Q: The target is endolysin, with this sequence: MTITVTAWQPLAEGLIRQFEGCKLKAYLCPAGVPTLGWGATGPDIHLGMNWTQDQADARLLADLQCFGDQVAALVKAASTTAHQFAALTSFHYNTGELGHSTLLRMHLAGDYAGAKAEFQKWNKARVNGELVPLGGLTKRRAAEAALYGKADV

The starting minibinder is: DELSDEEKDKILRKLYKKQIKKAKKYVKRAIKYRDSSPEKVEKNLEKIAEKLIEAFKLVKKTPASNAPRARYYVEAQVKYLQRKIEENGLVPSQ

Predicted starting complex, target first:
């Protein structure tokens, strides 16, 4: 199922810019991988690199198309609005786990209310051996869930 | 004639997926040592990074027609592993 890029991509971009940091000097992510811009990685990114803001923004647009293609393959023929698609893409961009989530299974079954409720479960990190909610993830998941449930206007 | 682009892609895909699988094993090991050995956690974190970088080297060898799929797969796996490292408190920095 193909959804037009112009309908969903600005919505996903807005969420990513709101919740992802943009760094113009390459750094190592927690997995030890050179990272730059809006969280981009790839064989072309090395420590010591610098981007302009325009370069970081261009890479974000390219990466969103690519993550969107992954989401499109995962949602298959399920009816998916542009708002839902953008929310799913933002979630996948952040977690990389859409394909293994209960969220996706509910979406594929047409249980959109159930899928919306699943976003909030992806808000935890382990602190001193316990899984606890993080405020930043909680806010991001809430924004993604709100977008997912938004009616066409 | 050498291997077609599709044949090269299939081989390379198996190889970079294997590197990702190894990186996932090292995450599990780091979690195992989280509360007992900061040195072993750090050693396993170094192995994770090594395998992810090797995965990107294999992506770079992927034929141009298949390179976007390869890059996006590995990028998504990096985000997944980054989240698992953060979620499990494996990051040594404050």
């Amino acid at each position: 199922m193909t959804i037009t890029v112009t309908a969903w991509q600005p919505l996903a971009e807005g969420l990513i810019r709101q919740f992802e940091g943009c760094k113009l000097k390459a750094y190592l992510c927690p997995a030890g991988v050179p990272t730059l811009g809006w969280g981009a990685t790839g064989p072309d990114i090395h420590l010591g690199m610098n981007w302009t803001q325009d370069q970081a923004d261009a890479r974000l647009l390219a990466d969103l198309q690519c993550f969107g293609d992954q989401v499109a393959a995962l949602v298959k023929a399920a009816s998916t609005t542009a708002h839902q698609f953008a929310a799913l893409t933002s979630f996948h961009y952040n977690t990389g786990e859409l394909g293994h989530s209960t969220l996706l299974r509910m979406h594929l079954a047409g249980d959109y209310a159930g899928a919306k409720a699943e976003f909030q479960k992806w808000n935890k990190a382990r602190v001193n051996g316990e899984l606890v909610p993080l405020g930043g993830l909680t806010k991001r998941r809430a924004a993604e869930a709100a977008l997912y449930g938004k009616a066409d206007v | 004639d050498e291997l077609s682009d599709e044949e090269k892609d299939k081989i390379l895909r198996k190889l970079y997926k294997k590197q990702i699988k190894k990186a996932k094993k090292y995450v599990k090991r780091a979690i195992k040592y989280r509360d007992s050995s900061p040195e072993k956690v750090e050693k396993n974190l170094e192995k994770i990074a090594e395998k992810l970088i090797e995965a990107f080297k294999l992506v770079k060898k992927t034929p141009a027609s298949n390179a976007p799929r390869a890059r996006y797969y590995v990028e998504a796996q990096v985000k997944y592993l980054q989240r698992k490292i953060e979620e499990n408190g494996l990051v040594p920095s404050q």

A: All structures and effects on binding here are computational predictions, not measurements.

Q: What does F56V do in the binder's second helix?

A: It is computed to be unfavorable. F56 rests against the target's V33, T41, G42 and P43, whereas valine reaches only G42 and P43. Binder R71 also loses P43, though Y72 gains packing against target Q70. The large ring probably spans these loops in a way valine cannot, and the starting design remains the parent.

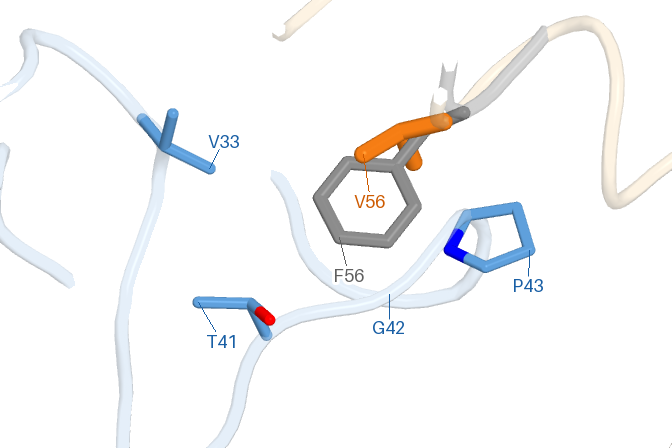
F56V beside target V33, T41, G42 and P43, with the old side chain gray, the new one orange and target residues blue. In every panel, a dashed line is a polar contact in that particular model; the text goes by what most predictions agree on, which may be fewer bonds.

Q: What about F56R, A76G and R83L together?

A: This mutant is computed to be strongly unfavorable, with no reliable placement on the target. In the parent, F56 covers its loop patch, while A76 and R83 in the third helix meet target F67 and T95. Charge at a packing site or a helix-loosening glycine could hurt, but the effects cannot be separated.

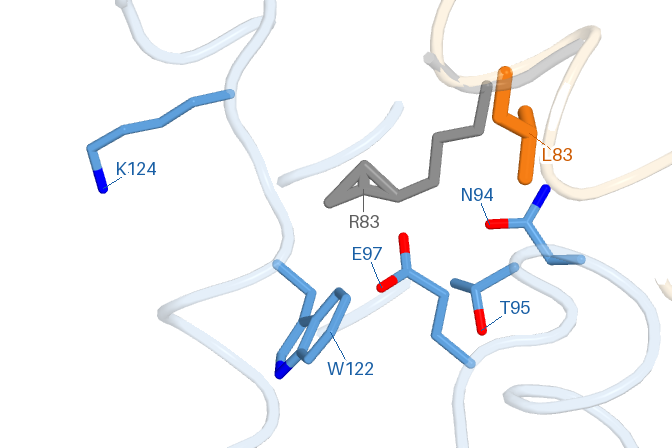
R83L, overlaid on the parent's pose, near target T95, E97 and W122.

Q: And Y72Q, Y73D and E75R, in the third helix?

A: They are computed to be neutral, so the parent stays. Q72 lies against target C66, F67 and Q70 without tyrosine's backbone hydrogen bond to Q70, and position 73 remains peripheral. R75 trades a salt bridge with target R59 for one with D63, while binder K79 loses target G39 and F67. Either charge at 75 has an attractive and a repulsive neighbor, which may explain the balance.

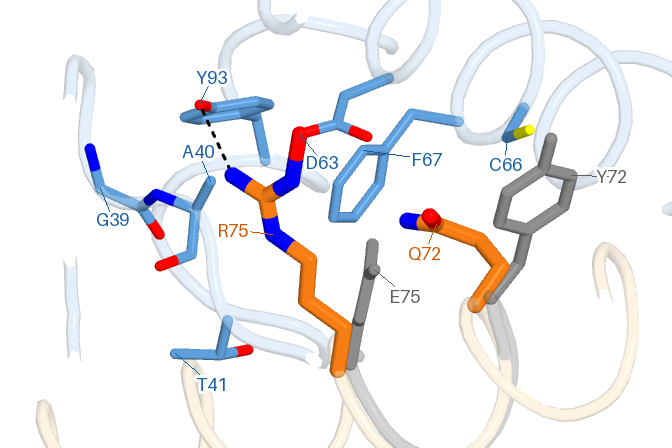
E75R and Y72Q with target T41, D63, C66 and F67.

Q: How do F56R, K79I and K84D fare?

A: They are computed to be strongly unfavorable, and the bound arrangement is uncertain. Besides removing F56's ring, they replace K79, which hydrogen-bonds to the target's G39 backbone and lies along F67 and Y93. They also put an acid where K84 pairs with target E97. Any of these could contribute.

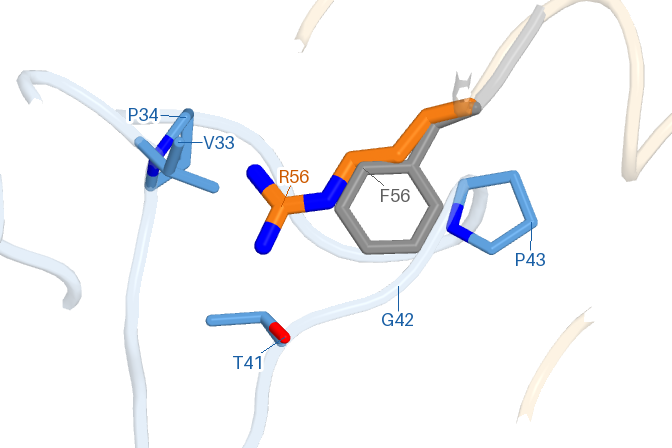
F56R, superimposed on the parent's pose, near target V33, T41 and P43.

Q: What happens with V78F, K79T and N88D?

A: The set is computed to be strongly unfavorable and gives no dependable pose. The parent's V78 sits against target V33, while N88 only grazes R126. Phenylalanine may crowd that site, and threonine is probably too short to replace K79's contacts.

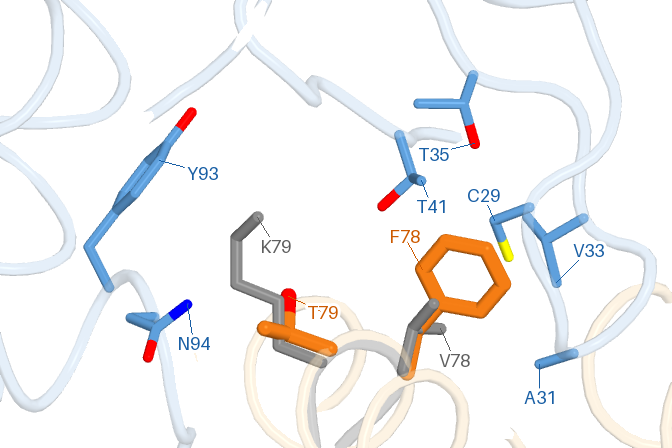
K79T and V78F, placed in the parent's pose, near target V33, T41 and Y93.

Q: What of R34K, Q82L and G89P?

A: These are computed to be strongly unfavorable, leaving no trustworthy contacts to inspect. Originally, R34 in the first helix leans on target R126, Q82 meets P30, and loop residue G89 brushes R126. Proline could restrict the loop after the third helix, but its effect is not isolated.

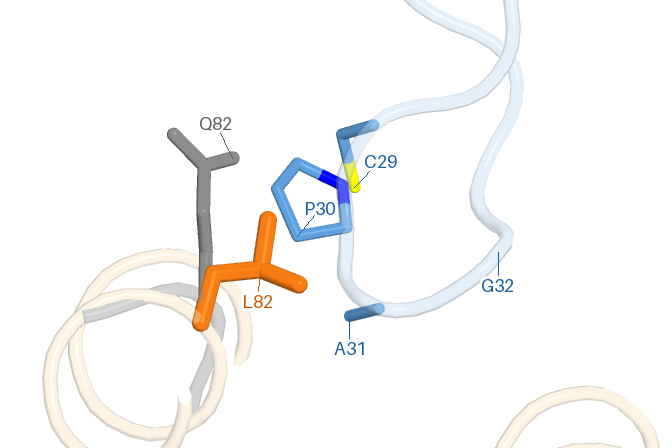
Q82L, overlaid on the parent's pose, beside target C29, P30 and A31.

Q: And I48V with R83L?

A: The pair is computed to be strongly unfavorable, again without a credible complex. I48 in the second helix hardly reaches target A31, whereas R83 rests on T95. Leucine may suit that polar neighborhood poorly, although I48V could also disturb the binder's own packing.

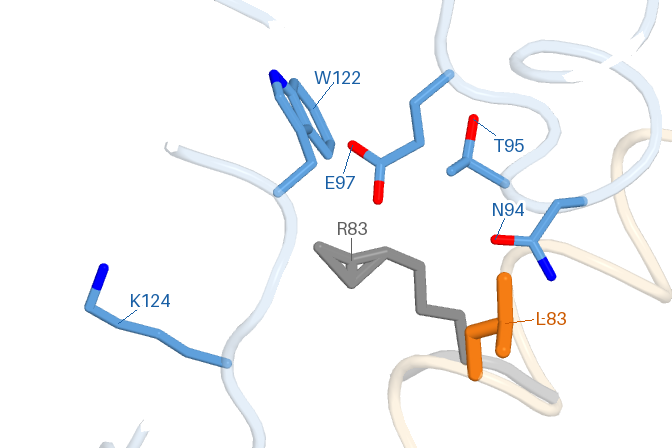
R83L, set in the parent's pose, near target N94, T95 and E97.

Q: What do R83V and G89W do?

A: They are computed to be strongly unfavorable, and the binder's placement is unresolved. Valine shortens the side chain facing target T95 and is a poor helix former, while tryptophan replaces a flexible glycine near target R126. Either might be responsible.

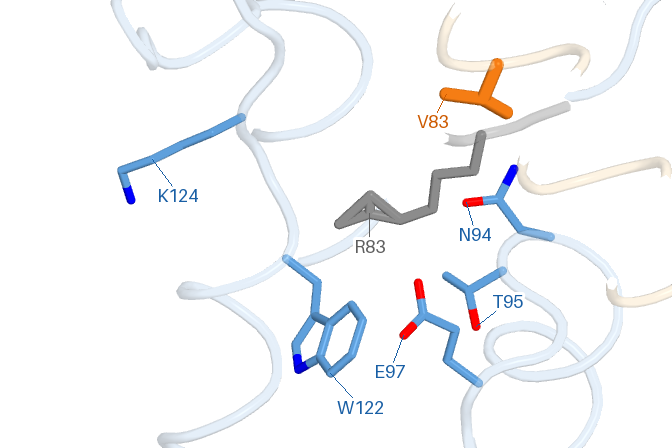
R83V, superimposed on the parent's pose, near target T95, E97 and W122.

Q: How about R83H alone?

A: It is computed to be favorable and becomes the parent. Histidine keeps the contact with target T95, adds packing against E97 and W122, and hydrogen-bonds to E97. A compact polar ring appears to fit here better than a long, flexible arginine.

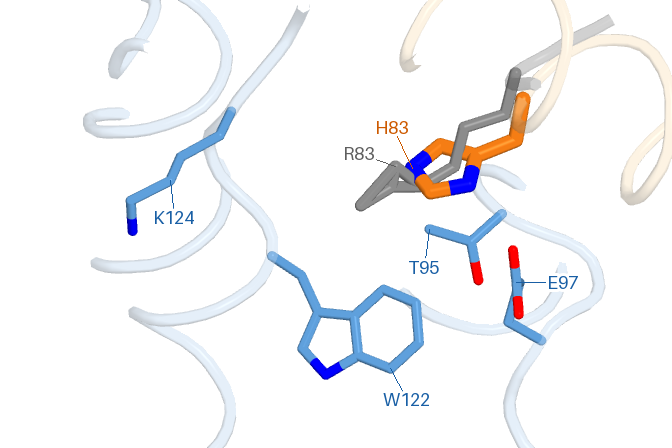
R83H with target T95, E97, W122 and K124.

Q: What follows from adding Y80S and Q82K?

A: The pair is computed to be favorable, and both are carried forward. Serine keeps tyrosine's contacts with target G96 and E97, adding a hydrogen bond to E97 and a backbone-to-backbone one with T95. K82 meets target C29 and P30, as glutamine does. Binder H83 loses its bond to E97, while binder E87 no longer sits near that like charge. The new bonds suggest a small polar residue suits position 80, but neither substitution is tested alone.

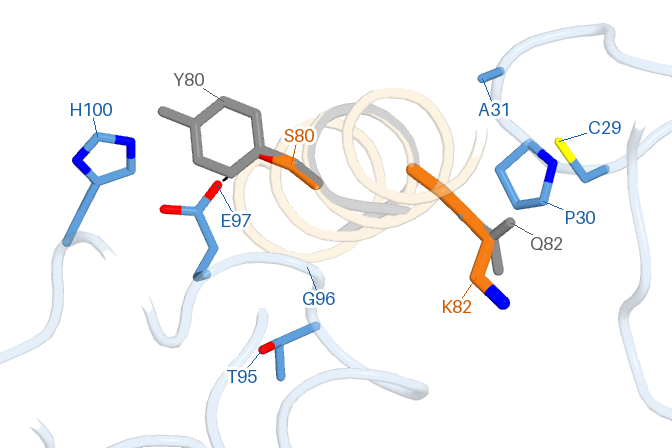
Y80S and Q82K with target C29, P30, T95, G96 and E97.

Q: And R34E, K82E and H83Y?

A: This mutant is computed to be neutral and is not kept. E34 removes the repulsion with target R126, but also most of the contact. E82 still meets target C29 and P30, and Y83 retains T95 and W122 while hydrogen-bonding to W122's backbone. Binder F56 gains contact with target V33. Gains and losses may cancel.

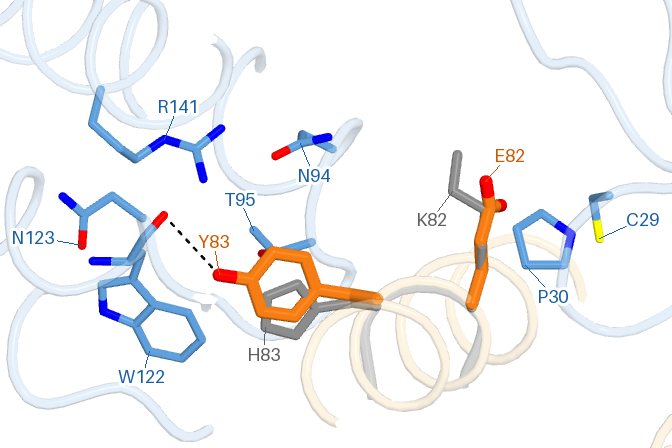
H83Y and K82E with target C29, P30, T95 and W122.

Q: What about R34H, Y72L and K84Y?

A: Together they are computed to be unfavorable. H34 largely withdraws from target R126, L72 gains F67 but loses D69 and the backbone bond to Q70, and Y84 replaces the E97 salt bridge with a hydrogen bond and packing. Binder D35 also loses its salt bridge to target R126, and H83 leaves T95. Lost charge pairing is a plausible cause.

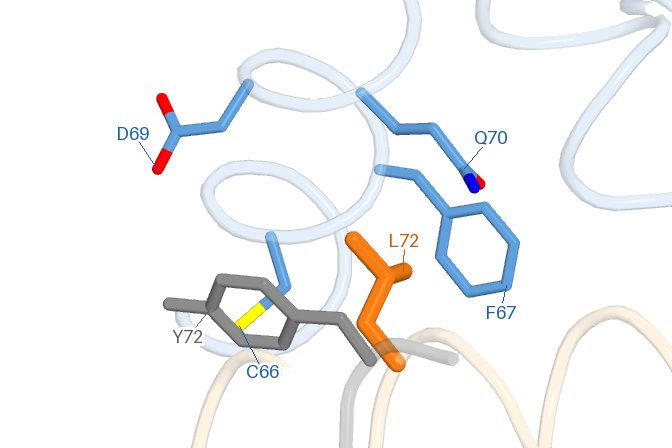
Y72L with target C66, F67, D69 and Q70.

Q: What does I53N do in the second helix?

A: It is computed to be neutral, so the parent is unchanged. Isoleucine skims target G32 and P34, whereas asparagine hydrogen-bonds to G32's backbone, and binder F56 picks up target V33. These added contacts bring no clear predicted benefit.

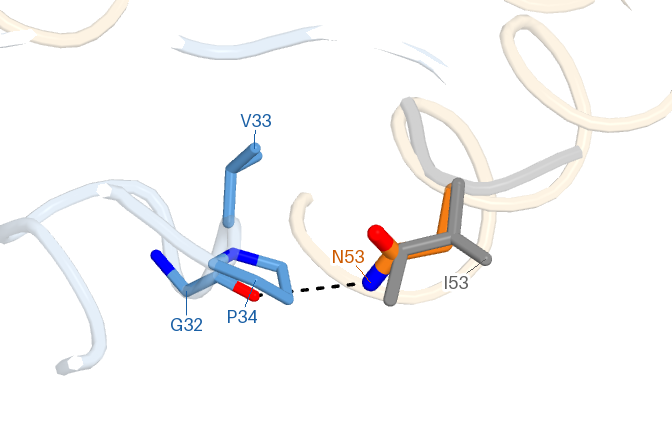
I53N beside target G32, V33 and P34.

Q: How do I53V, V78Y and K79R fare?

A: They are computed to be strongly unfavorable. V53 has no lasting contact, Y78 extends from target V33 to C29 and T41, and R79 keeps lysine's partners while adding a bond to the target's Y93 backbone. However, binder R71, E75 and K82 lose their packing against target P43, T41 and P30, respectively. The bulkier residues may push the helix out of its seat.

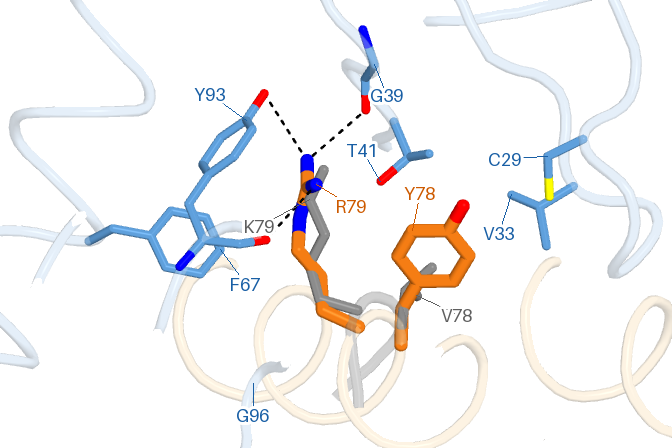
K79R and V78Y with target C29, V33, G39, F67 and Y93.

Q: And P68L with E86L?

A: The pair is computed to be neutral and is left behind. Neither residue at binder position 68 consistently reaches the target, and L86 rests on target P30 as glutamate does. That contact seems not to need a charge.

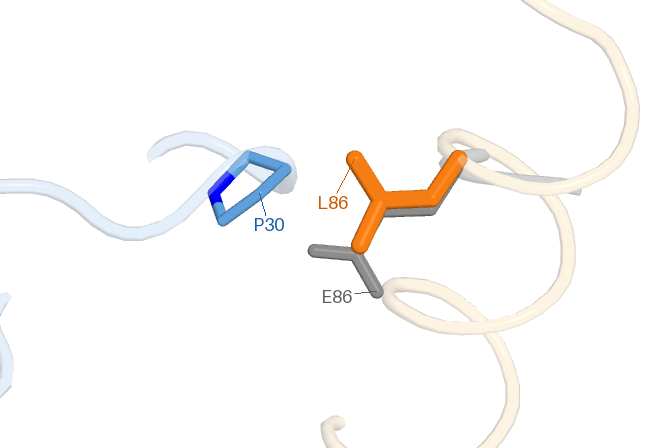
E86L beside target P30.

Q: What happens with I53N, R71S and A76I?

A: This mutant is computed to be favorable and becomes the parent. Isoleucine packs against target F67, Q70 and H92, which alanine scarcely reaches. S71 gives up most contact with target P43 but removes a positive charge near R59, and N53 bonds to the target's G32 backbone.

Elsewhere, binder F56 gains target V33 and E75 gains G42, while Y72 and S80 lose their backbone bonds and S80 its packing on E97. Since I53N alone is neutral, fuller packing at 76, less repulsion at 71, or the combination probably accounts for the gain.

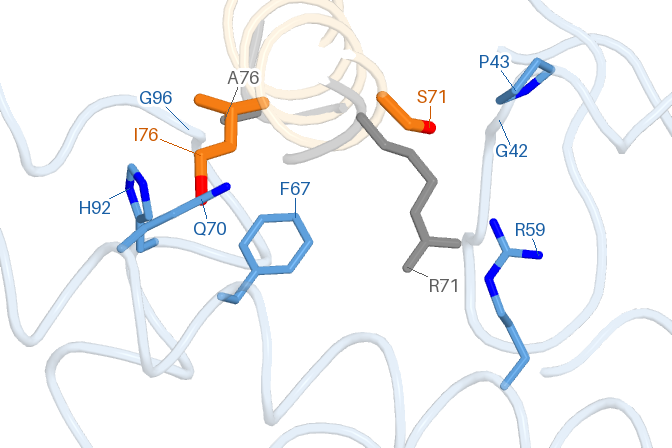
A76I and R71S with target P43, R59, F67, Q70 and H92.

Q: What about E87D?

A: It is computed to be unfavorable. Both residues form a backbone-to-backbone hydrogen bond with target R126, but the mutant loses the salt bridge between binder D35 and R126. Shortening the side chain may therefore act indirectly, by changing how that arginine sits.

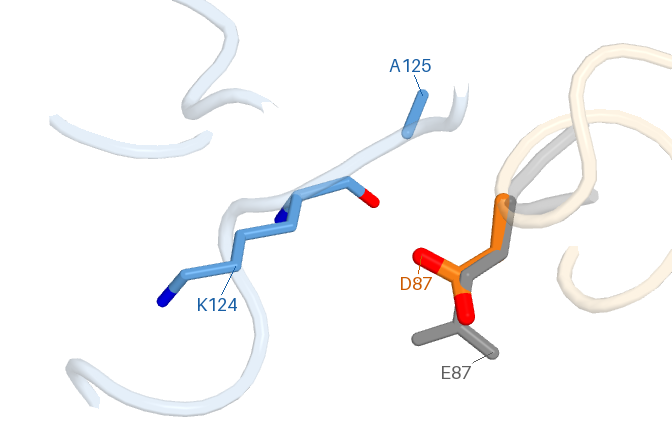
E87D near target K124 and A125.

Q: And R34I, E75H and K82W?

A: The combination is computed to be unfavorable. I34 touches target R126 without repulsion, and W82 spreads from P30 onto C29 and T35. However, H75 exchanges target T41, G42 and the R59 salt bridge for A40 and F67, and binder K79 loses F67. The losses around position 75 may outweigh the added packing.

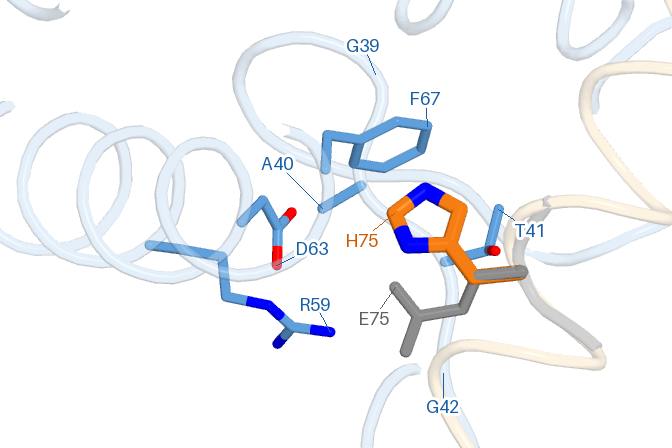
E75H with target A40, T41, G42, R59 and F67.

Q: Which design is best overall?

A: The one carrying I53N, R71S, A76I, Y80S, Q82K and R83H, whose binding is computed to be far more favorable than the starting design's: DELSDEEKDKILRKLYKKQIKKAKKYVKRAIKYRDSSPEKVEKNLEKIAEKLNEAFKLVKKTPASNAPRASYYVEIQVKSLKHKIEENGLVPSQ

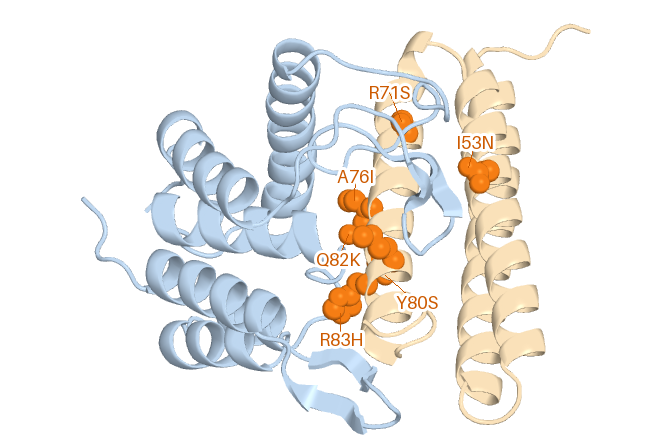
The final complex, with the target pale blue, the binder pale orange and side chains that differ from the start as orange spheres.

Q: What does this target want from a binder?

A: The predictions favor an interface carried by the binder's third helix, supported by a large aromatic residue at 56 across target V33 and T41 to P43. Along that helix, the favored design has hydrophobic I76 against target F67 and H92, compact V78 against V33, and K79 reaching G39's backbone. Near target T95, E97 and W122, it has a small polar residue at 80 and a polar ring at 83. It also keeps salt bridges from binder E75, K84 and D35 to target R59, E97 and R126, respectively.

Single substitutions give the clearest support for F56, H83 and E87, while positions 68 and 86 appear tolerant. The predictions argue against shortening 56 or 87. Less certainly, since these changes come in combinations, they disfavor arginine at 56, aliphatic residues at 83, aromatic bulk at 78, and replacing K79 or K84.